A single phenylalanine is the only aromatic residue at this site on a polymer-forming cytoskeletal protein from Pseudomonadota. It lies near a target strand that pairs with the second strand of a 67-residue minibinder. All structures and binding effects here are computed, and none has been measured.

Target sequence: MPSVILNHTILKGQLNDKDSVSIDGTFIGDIKAEEIIVKDLGNINGNLNASSNIEVNGEVIGDLSSDKIHLNSFAKVRGKLSHKNLVVDEGAQLEITAQTRKRISNLNKE

Starting binder: MSEKEKKEILIAHIYMIGPNGEPLANLEAEAKDEEEYERKAKEFREQFENRQGPSYFSITKSKKKLN

In silico complex, binder last:
Amino acid sequence: MPSVILNHTILKGQLNDKDSVSIDGTFIGDIKAEEIIVKDLGNINGNLNASSNIEVNGEVIGDLSSDKIHLNSFAKVRGKLSHKNLVVDEGAQLEITAQTRKRISNLNKE
Amino acid sequence: MSEKEKKEILIAHIYMIGPNGEPLANLEAEAKDEEEYERKAKEFREQFENRQGPSYFSITKSKKKLN
């Protein structure tokens, strides 16, 4: 399925997508998708819920929930993070509370 | 007597319901004039309506006064 690309614009409200949403402008509200990418000019005020991945290269104020969250070097994030895996690149500016959900692996054999 | 010149912008209201009655989009986008509104409305229709096969889709226009 093709990605929904929100170019340099201001959007407000609620968005659900089955696949991927890419934000390079201002979004106020909530986004639910399989994958959410906040590009360099992206500015989110609200909550992001992705079933697979959230990648942040811009600014987010609000809560992020996804199996994987990747905060790029230019990321600026304030809020609560709920994830299985969190990757934070050097330079990211964070004011967060992070909660790691239990990772399902071979831990019970080791 | 001086009257303040007020600028107006246009708001595109995007509303979309999926085939199972689920809300897919309830969005607002600003446009500075009619030309930009029509361009954005066309882009939204192409991106949202064709992609997800909604049971209901609308884009409506309203005016918003600045300052």

Binder L24, N26 and E28 form backbone hydrogen bonds with target N16, Q14 and K12, while binder L27 reaches that phenylalanine, target F27. The binder's first helix adds side-chain contacts. Each step mutates the incumbent, the best design so far.

## Step 1: L24->E/A29->P

On the binder's strand, L24 pairs with target N16, and A29 grazes target I10 and L11. Carrying L24->E/A29->P, the binder forms a far weaker predicted interaction than the incumbent does. No reliable pose emerges. Proline lacks a backbone NH and may distort the strand, although the glutamate could also contribute.

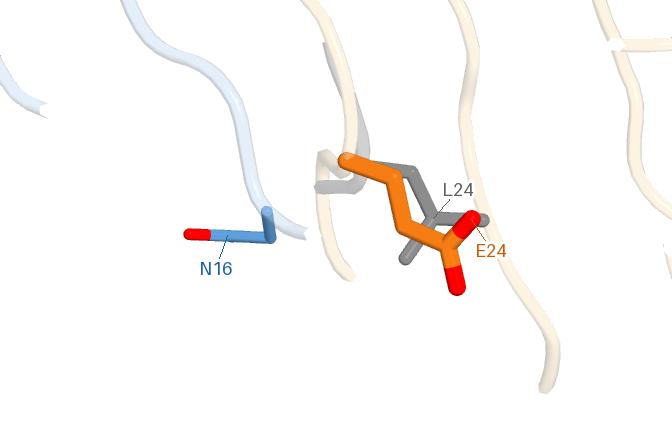
L24->E near target N16, overlaid on the incumbent's pose, with the old side chain gray, the new one orange and the target blue. Here and below, any dashes link polar atoms that lie close in one sampled model; a bond that most other predictions lack is treated as absent in the text.

## Step 2: N26->D/K40->F/F48->I

Binder N26 pairs with target Q14; on the helix, K40 hydrogen-bonds to target T9 and F48 rests against target L15. With these mutations, the modelled binder appears to bind less tightly. Its placement is uncertain, but losing a polar contact and an aromatic ring could loosen the helix's hold.

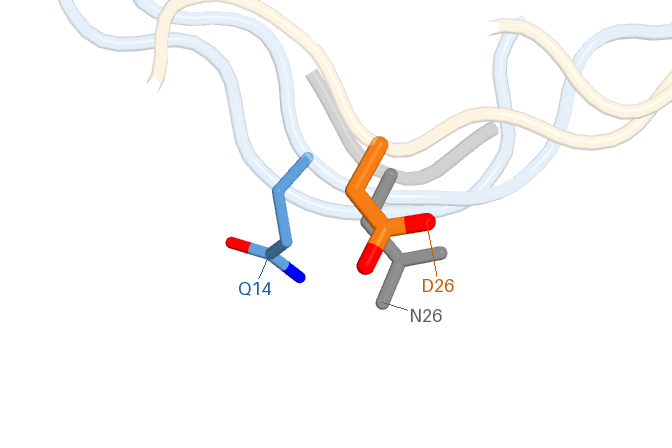
N26->D beside target Q14.

## Step 3: L24->A/A29->L

Binder L24 holds target N16 through its backbone, while A29 hardly reaches target I10 and L11. Effect on affinity, L24->A/A29->L: essentially none expected. A24 keeps the backbone bond, which seems not to need leucine. L29 now meets target T9 and L11, and the helix picks up target M1, S3 and H8. These added contacts bring no clear gain, so the starting design stays.

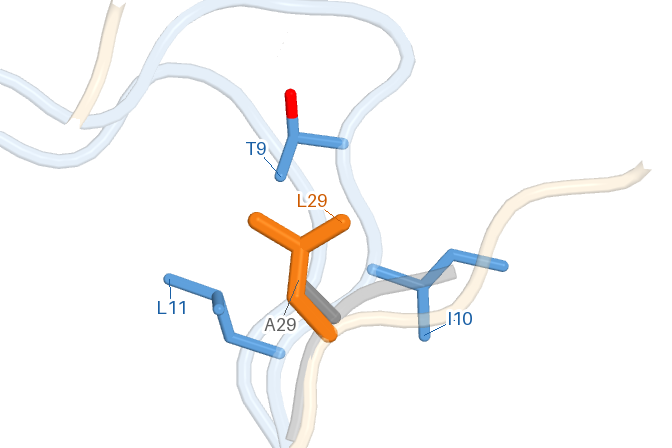
A29->L with target T9, I10 and L11.

## Step 4: N26->I/L27->E/R51->P

Binder N26 pairs with target Q14, and L27 nestles against target G13, Q14, L15 and F27. On the helix, R51 bonds to target P2's backbone and forms a salt bridge with target D17. Put simply, these mutations are predicted to make the binder stick far less tightly. No dependable pose remains. Burying a charge at 27 is a plausible cause, as is losing the arginine.

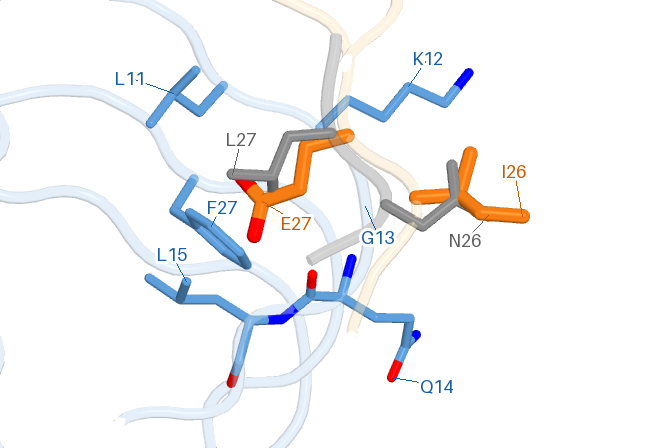
L27->E/N26->I overlaid on the incumbent's pose, near target G13, Q14, L15 and F27.

## Step 5: L24->E/N26->Y

Both binder residues join the strand pairing, opposite target N16 and Q14. Entry for the L24->E/N26->Y variant, predicted verdict: impaired binder. The complex is too uncertain to show why. Both side chains can leave backbone bonding available, so that alone seems insufficient.

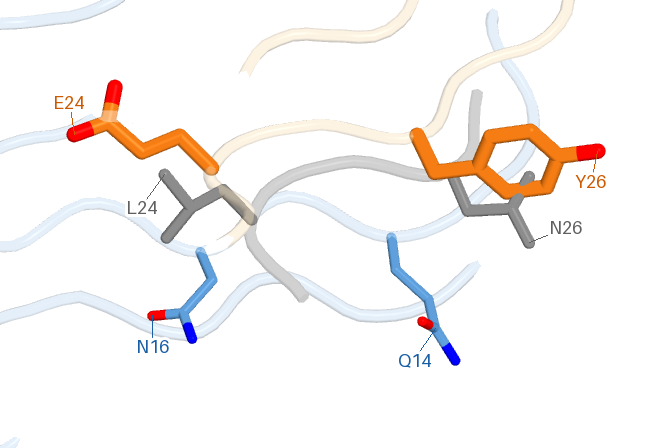
L24->E/N26->Y opposite target N16 and Q14.

## Step 6: A25->K/L27->M/F44->Y

Binder A25 skims target Q14 and L15, L27 covers the patch around target F27, and helix residue F44 leans on target L11. I'd call this combination a loser for predicted binding. The binder finds no convincing position. Lysine may crowd the strand, or flexible methionine may fit less snugly than leucine, but no mutation is isolated.

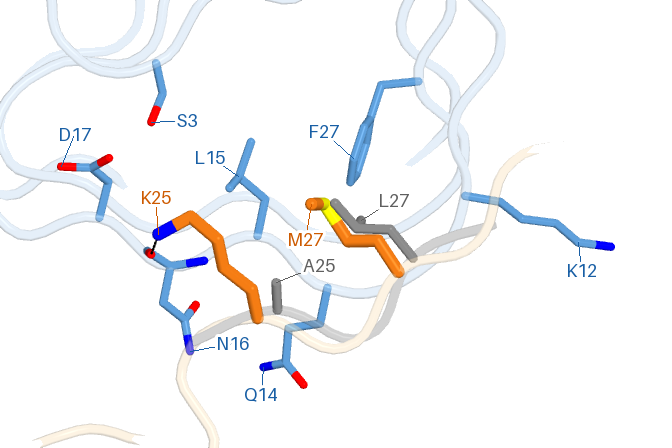
A25->K/L27->M among target Q14, L15, D17 and F27.

## Step 7: Q47->I/Q52->M/G53->K

On the binder's helix, Q47 brushes target V4 and I5, and Q52 hydrogen-bonds to target D17. G53, in the following loop, has no lasting contact. Carrying these mutations, the binder forms a far stronger predicted interaction than the incumbent does.

M52 lies against target V4, L15 and D17, and binder F48 gains target L6. I47 touches only lightly, and K53 stays free. Better nonpolar packing probably outweighs the lost hydrogen bond, though the credit cannot be divided. All three mutations carry forward.

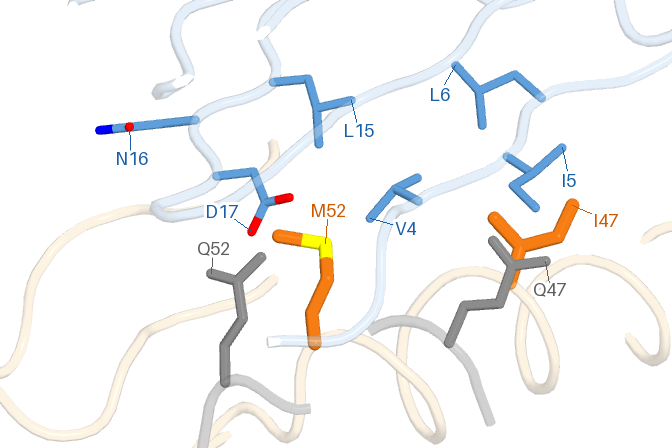
Q47->I/Q52->M with target V4, I5, L6, L15 and D17.

## Step 8: A41->V/R51->K/M52->Q

In the new incumbent's helix, A41 makes no steady contact, R51 bonds to target S3's backbone, and M52 covers target V4, L15 and D17. With these mutations, the modelled binder appears to bind less tightly. K51 meets target M1 and forms a salt bridge with D17, while Q52 hydrogen-bonds to target N16 and D17. V41 remains unengaged, and binder F48 loses target V4 and L6. The polar gains apparently fail to repay the lost packing.

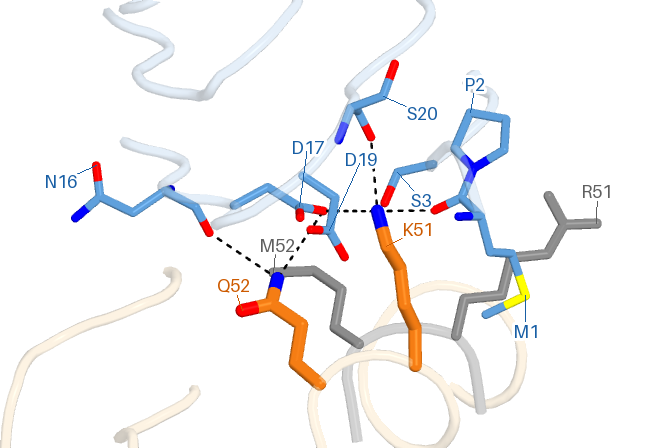
R51->K/M52->Q near target M1, S3, N16 and D17.

## Step 9: L24->S/L27->E

Binder L24 pairs with target N16, and L27 sits against target G13 through L15 and F27. Expected effect on affinity, L24->S/L27->E: strongly detrimental. As in step 4, glutamate at 27 comes with no trustworthy pose. This nonpolar patch probably disfavors charge, although serine may also weaken the strand.

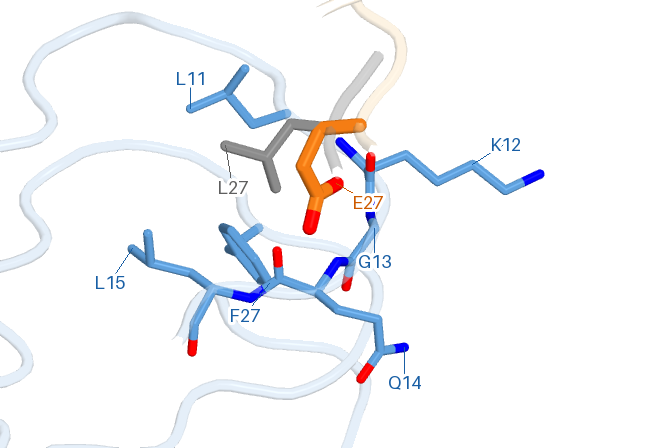
L27->E overlaid on the incumbent's pose, near target L11, L15 and F27.

## Step 10: N26->Y/F44->L

Binder N26 pairs with target Q14, and F44 presses on target T9 and L11. Put simply, N26->Y/F44->L is predicted to make the binder stick far less tightly. Y26 keeps the backbone bond, but L44 retains only target L11. Target L6 trades binder F48 for E43 and I47, and binder M52 loses target V4. The smaller residue at 44 may reseat the helix, though Y26 also features in step 5's loss.

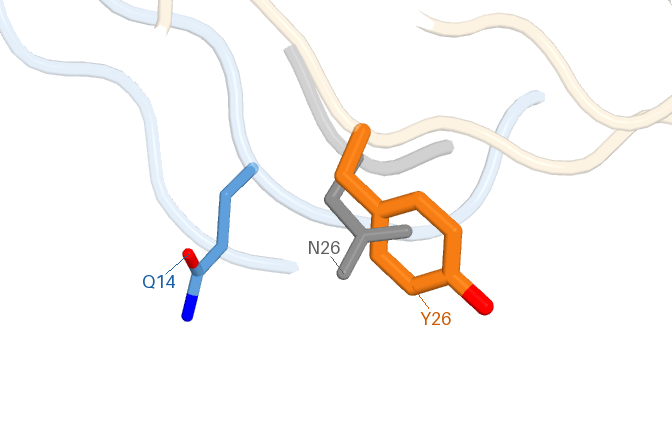
N26->Y beside target Q14.

## Step 11: L24->H/R51->T

Binder L24 and R51 bond to the target backbone at N16 and S3, respectively. Entry for the L24->H/R51->T variant, predicted verdict: severely impaired binder. No clear binding mode is found. Threonine is probably too short to replace arginine's contact, but histidine's share is unknown.

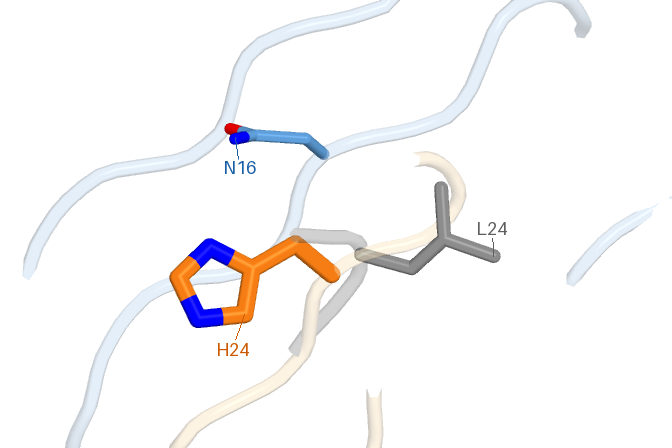
L24->H beside target N16.

## Step 12: E28->M/E43->R

Binder E28 pairs with target K12, while helix residue E43 has no regular partner on the target. I'd call E28->M/E43->R a loser for computed binding. M28 preserves the backbone bond, and R43 just reaches target N7. The contacts do not explain the decline, though removing a negative charge near target K12 might matter.

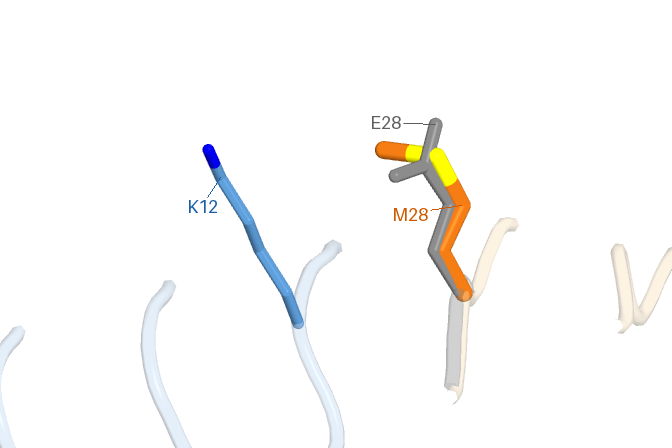
E28->M opposite target K12.

## Step 13: F44->Y/F48->L

Binder F44 contacts target T9 and L11, and F48 spans target V4, L6 and L15. Carrying F44->Y/F48->L, the binder forms a weaker predicted interaction than the incumbent does. Y44 keeps both partners, whereas L48 loses target L6 and only grazes V4 and L15. Reduced coverage at 48 is the likelier cause.

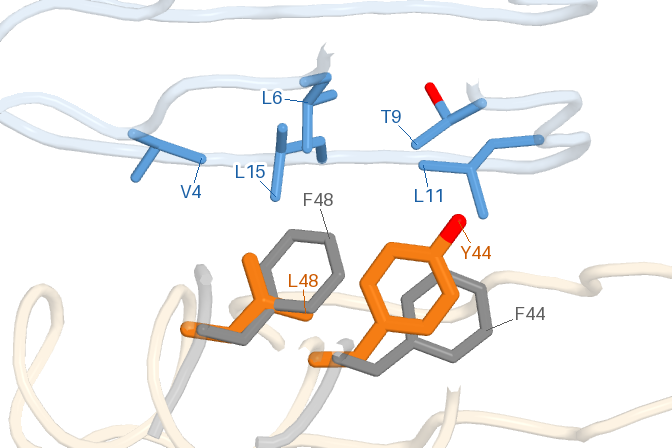
F44->Y/F48->L with target V4, L6, T9, L11 and L15.

## Step 14: E22->Q/E43->A

Binder E22, in a loop, forms a salt bridge with target K18; E43 has no persistent contact. With E22->Q/E43->A, the modelled binder appears to bind less tightly. Neither new residue engages the target steadily. The missing salt bridge is a likely reason, though both steps that replace E43 lose ground.

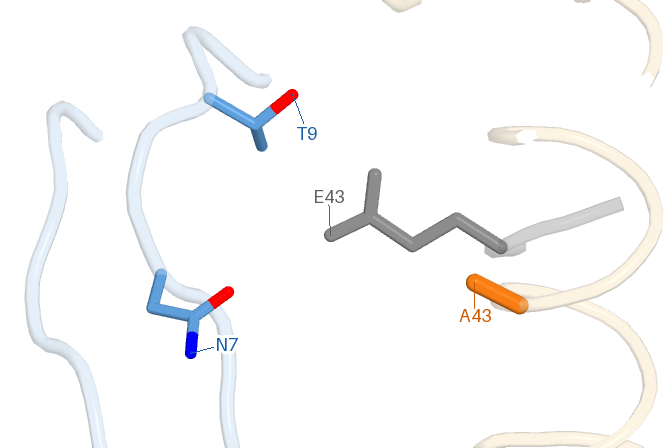
E43->A near target N7 and T9.

## Step 15: F44->Y/N50->P

Binder F44 rests on target T9 and L11, while N50, late in the helix, has no stable target contact. Expected effect on affinity, F44->Y/N50->P: beneficial. Y44 keeps the same partners and P50 gains none, so contacts leave the improvement unexplained. Proline might favorably reshape the helix end, but it is never tested alone. Both mutations join the incumbent.

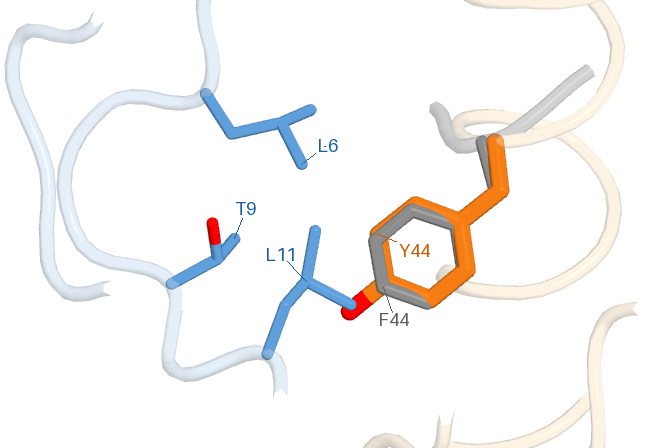
F44->Y with target L6, T9 and L11.

## Step 16: P23->N/L27->P/M52->A

The backbone of binder loop residue P23 bonds to target N16, L27 occupies the patch by target F27, and M52 touches target L15 and D17. Put simply, these mutations are predicted to make the binder stick far less tightly. No credible pose results. Proline probably disrupts the paired strand, while alanine removes bulk from the helix's contact.

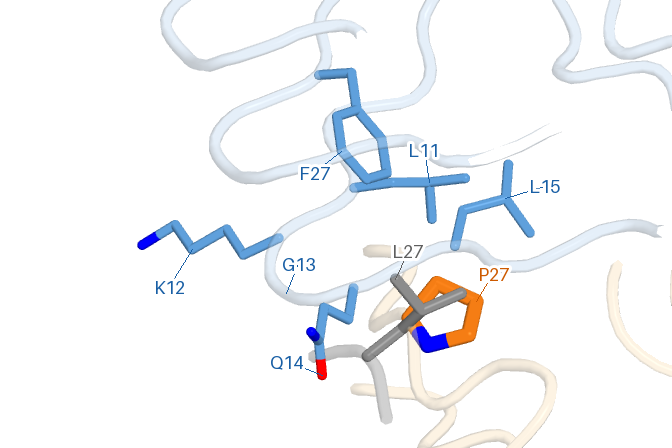
L27->P among target G13, Q14, L15 and F27.

## What the predictions favor

The best design comes from step 15. It carries F44->Y/Q47->I/N50->P/Q52->M/G53->K and is predicted to bind far better than the start, with a confidently modelled interface.

Final binder: MSEKEKKEILIAHIYMIGPNGEPLANLEAEAKDEEEYERKAKEYREIFEPRMKPSYFSITKSKKKLN

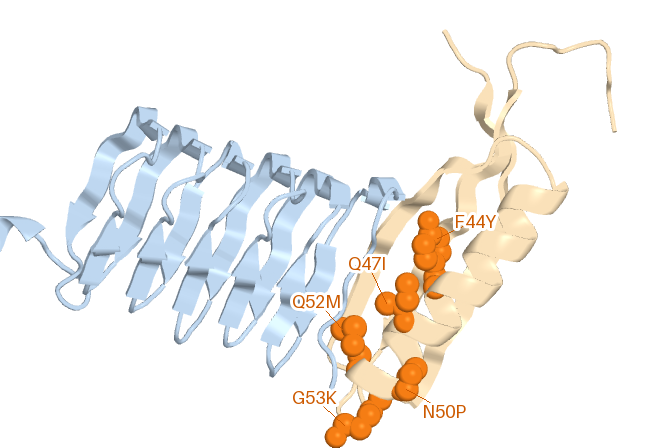
The final complex, with the target pale blue, the binder pale orange and side chains that differ from the start as orange spheres.

The predictions favor a binder strand whose positions 24, 26 and 28 pair with target N16, Q14 and K12, with leucine at 27 against target L15 and F27. On the helix, they favor an aromatic ring at 44 over target T9 and L11, phenylalanine at 48 on target V4 and L6, arginine at 51 reaching the target's N-terminal backbone, and methionine at 52 beside target L15.

Because mutations always come in groups, the cautions are inferences: avoid proline in the paired strand, charge at 27, smaller aliphatic residues at 44 or 48, and removal of the binder's glutamates at 22, 28 and 43. Extra contacts alone need not improve predicted binding, and added polar bonds look like a poor trade for the helix's nonpolar packing.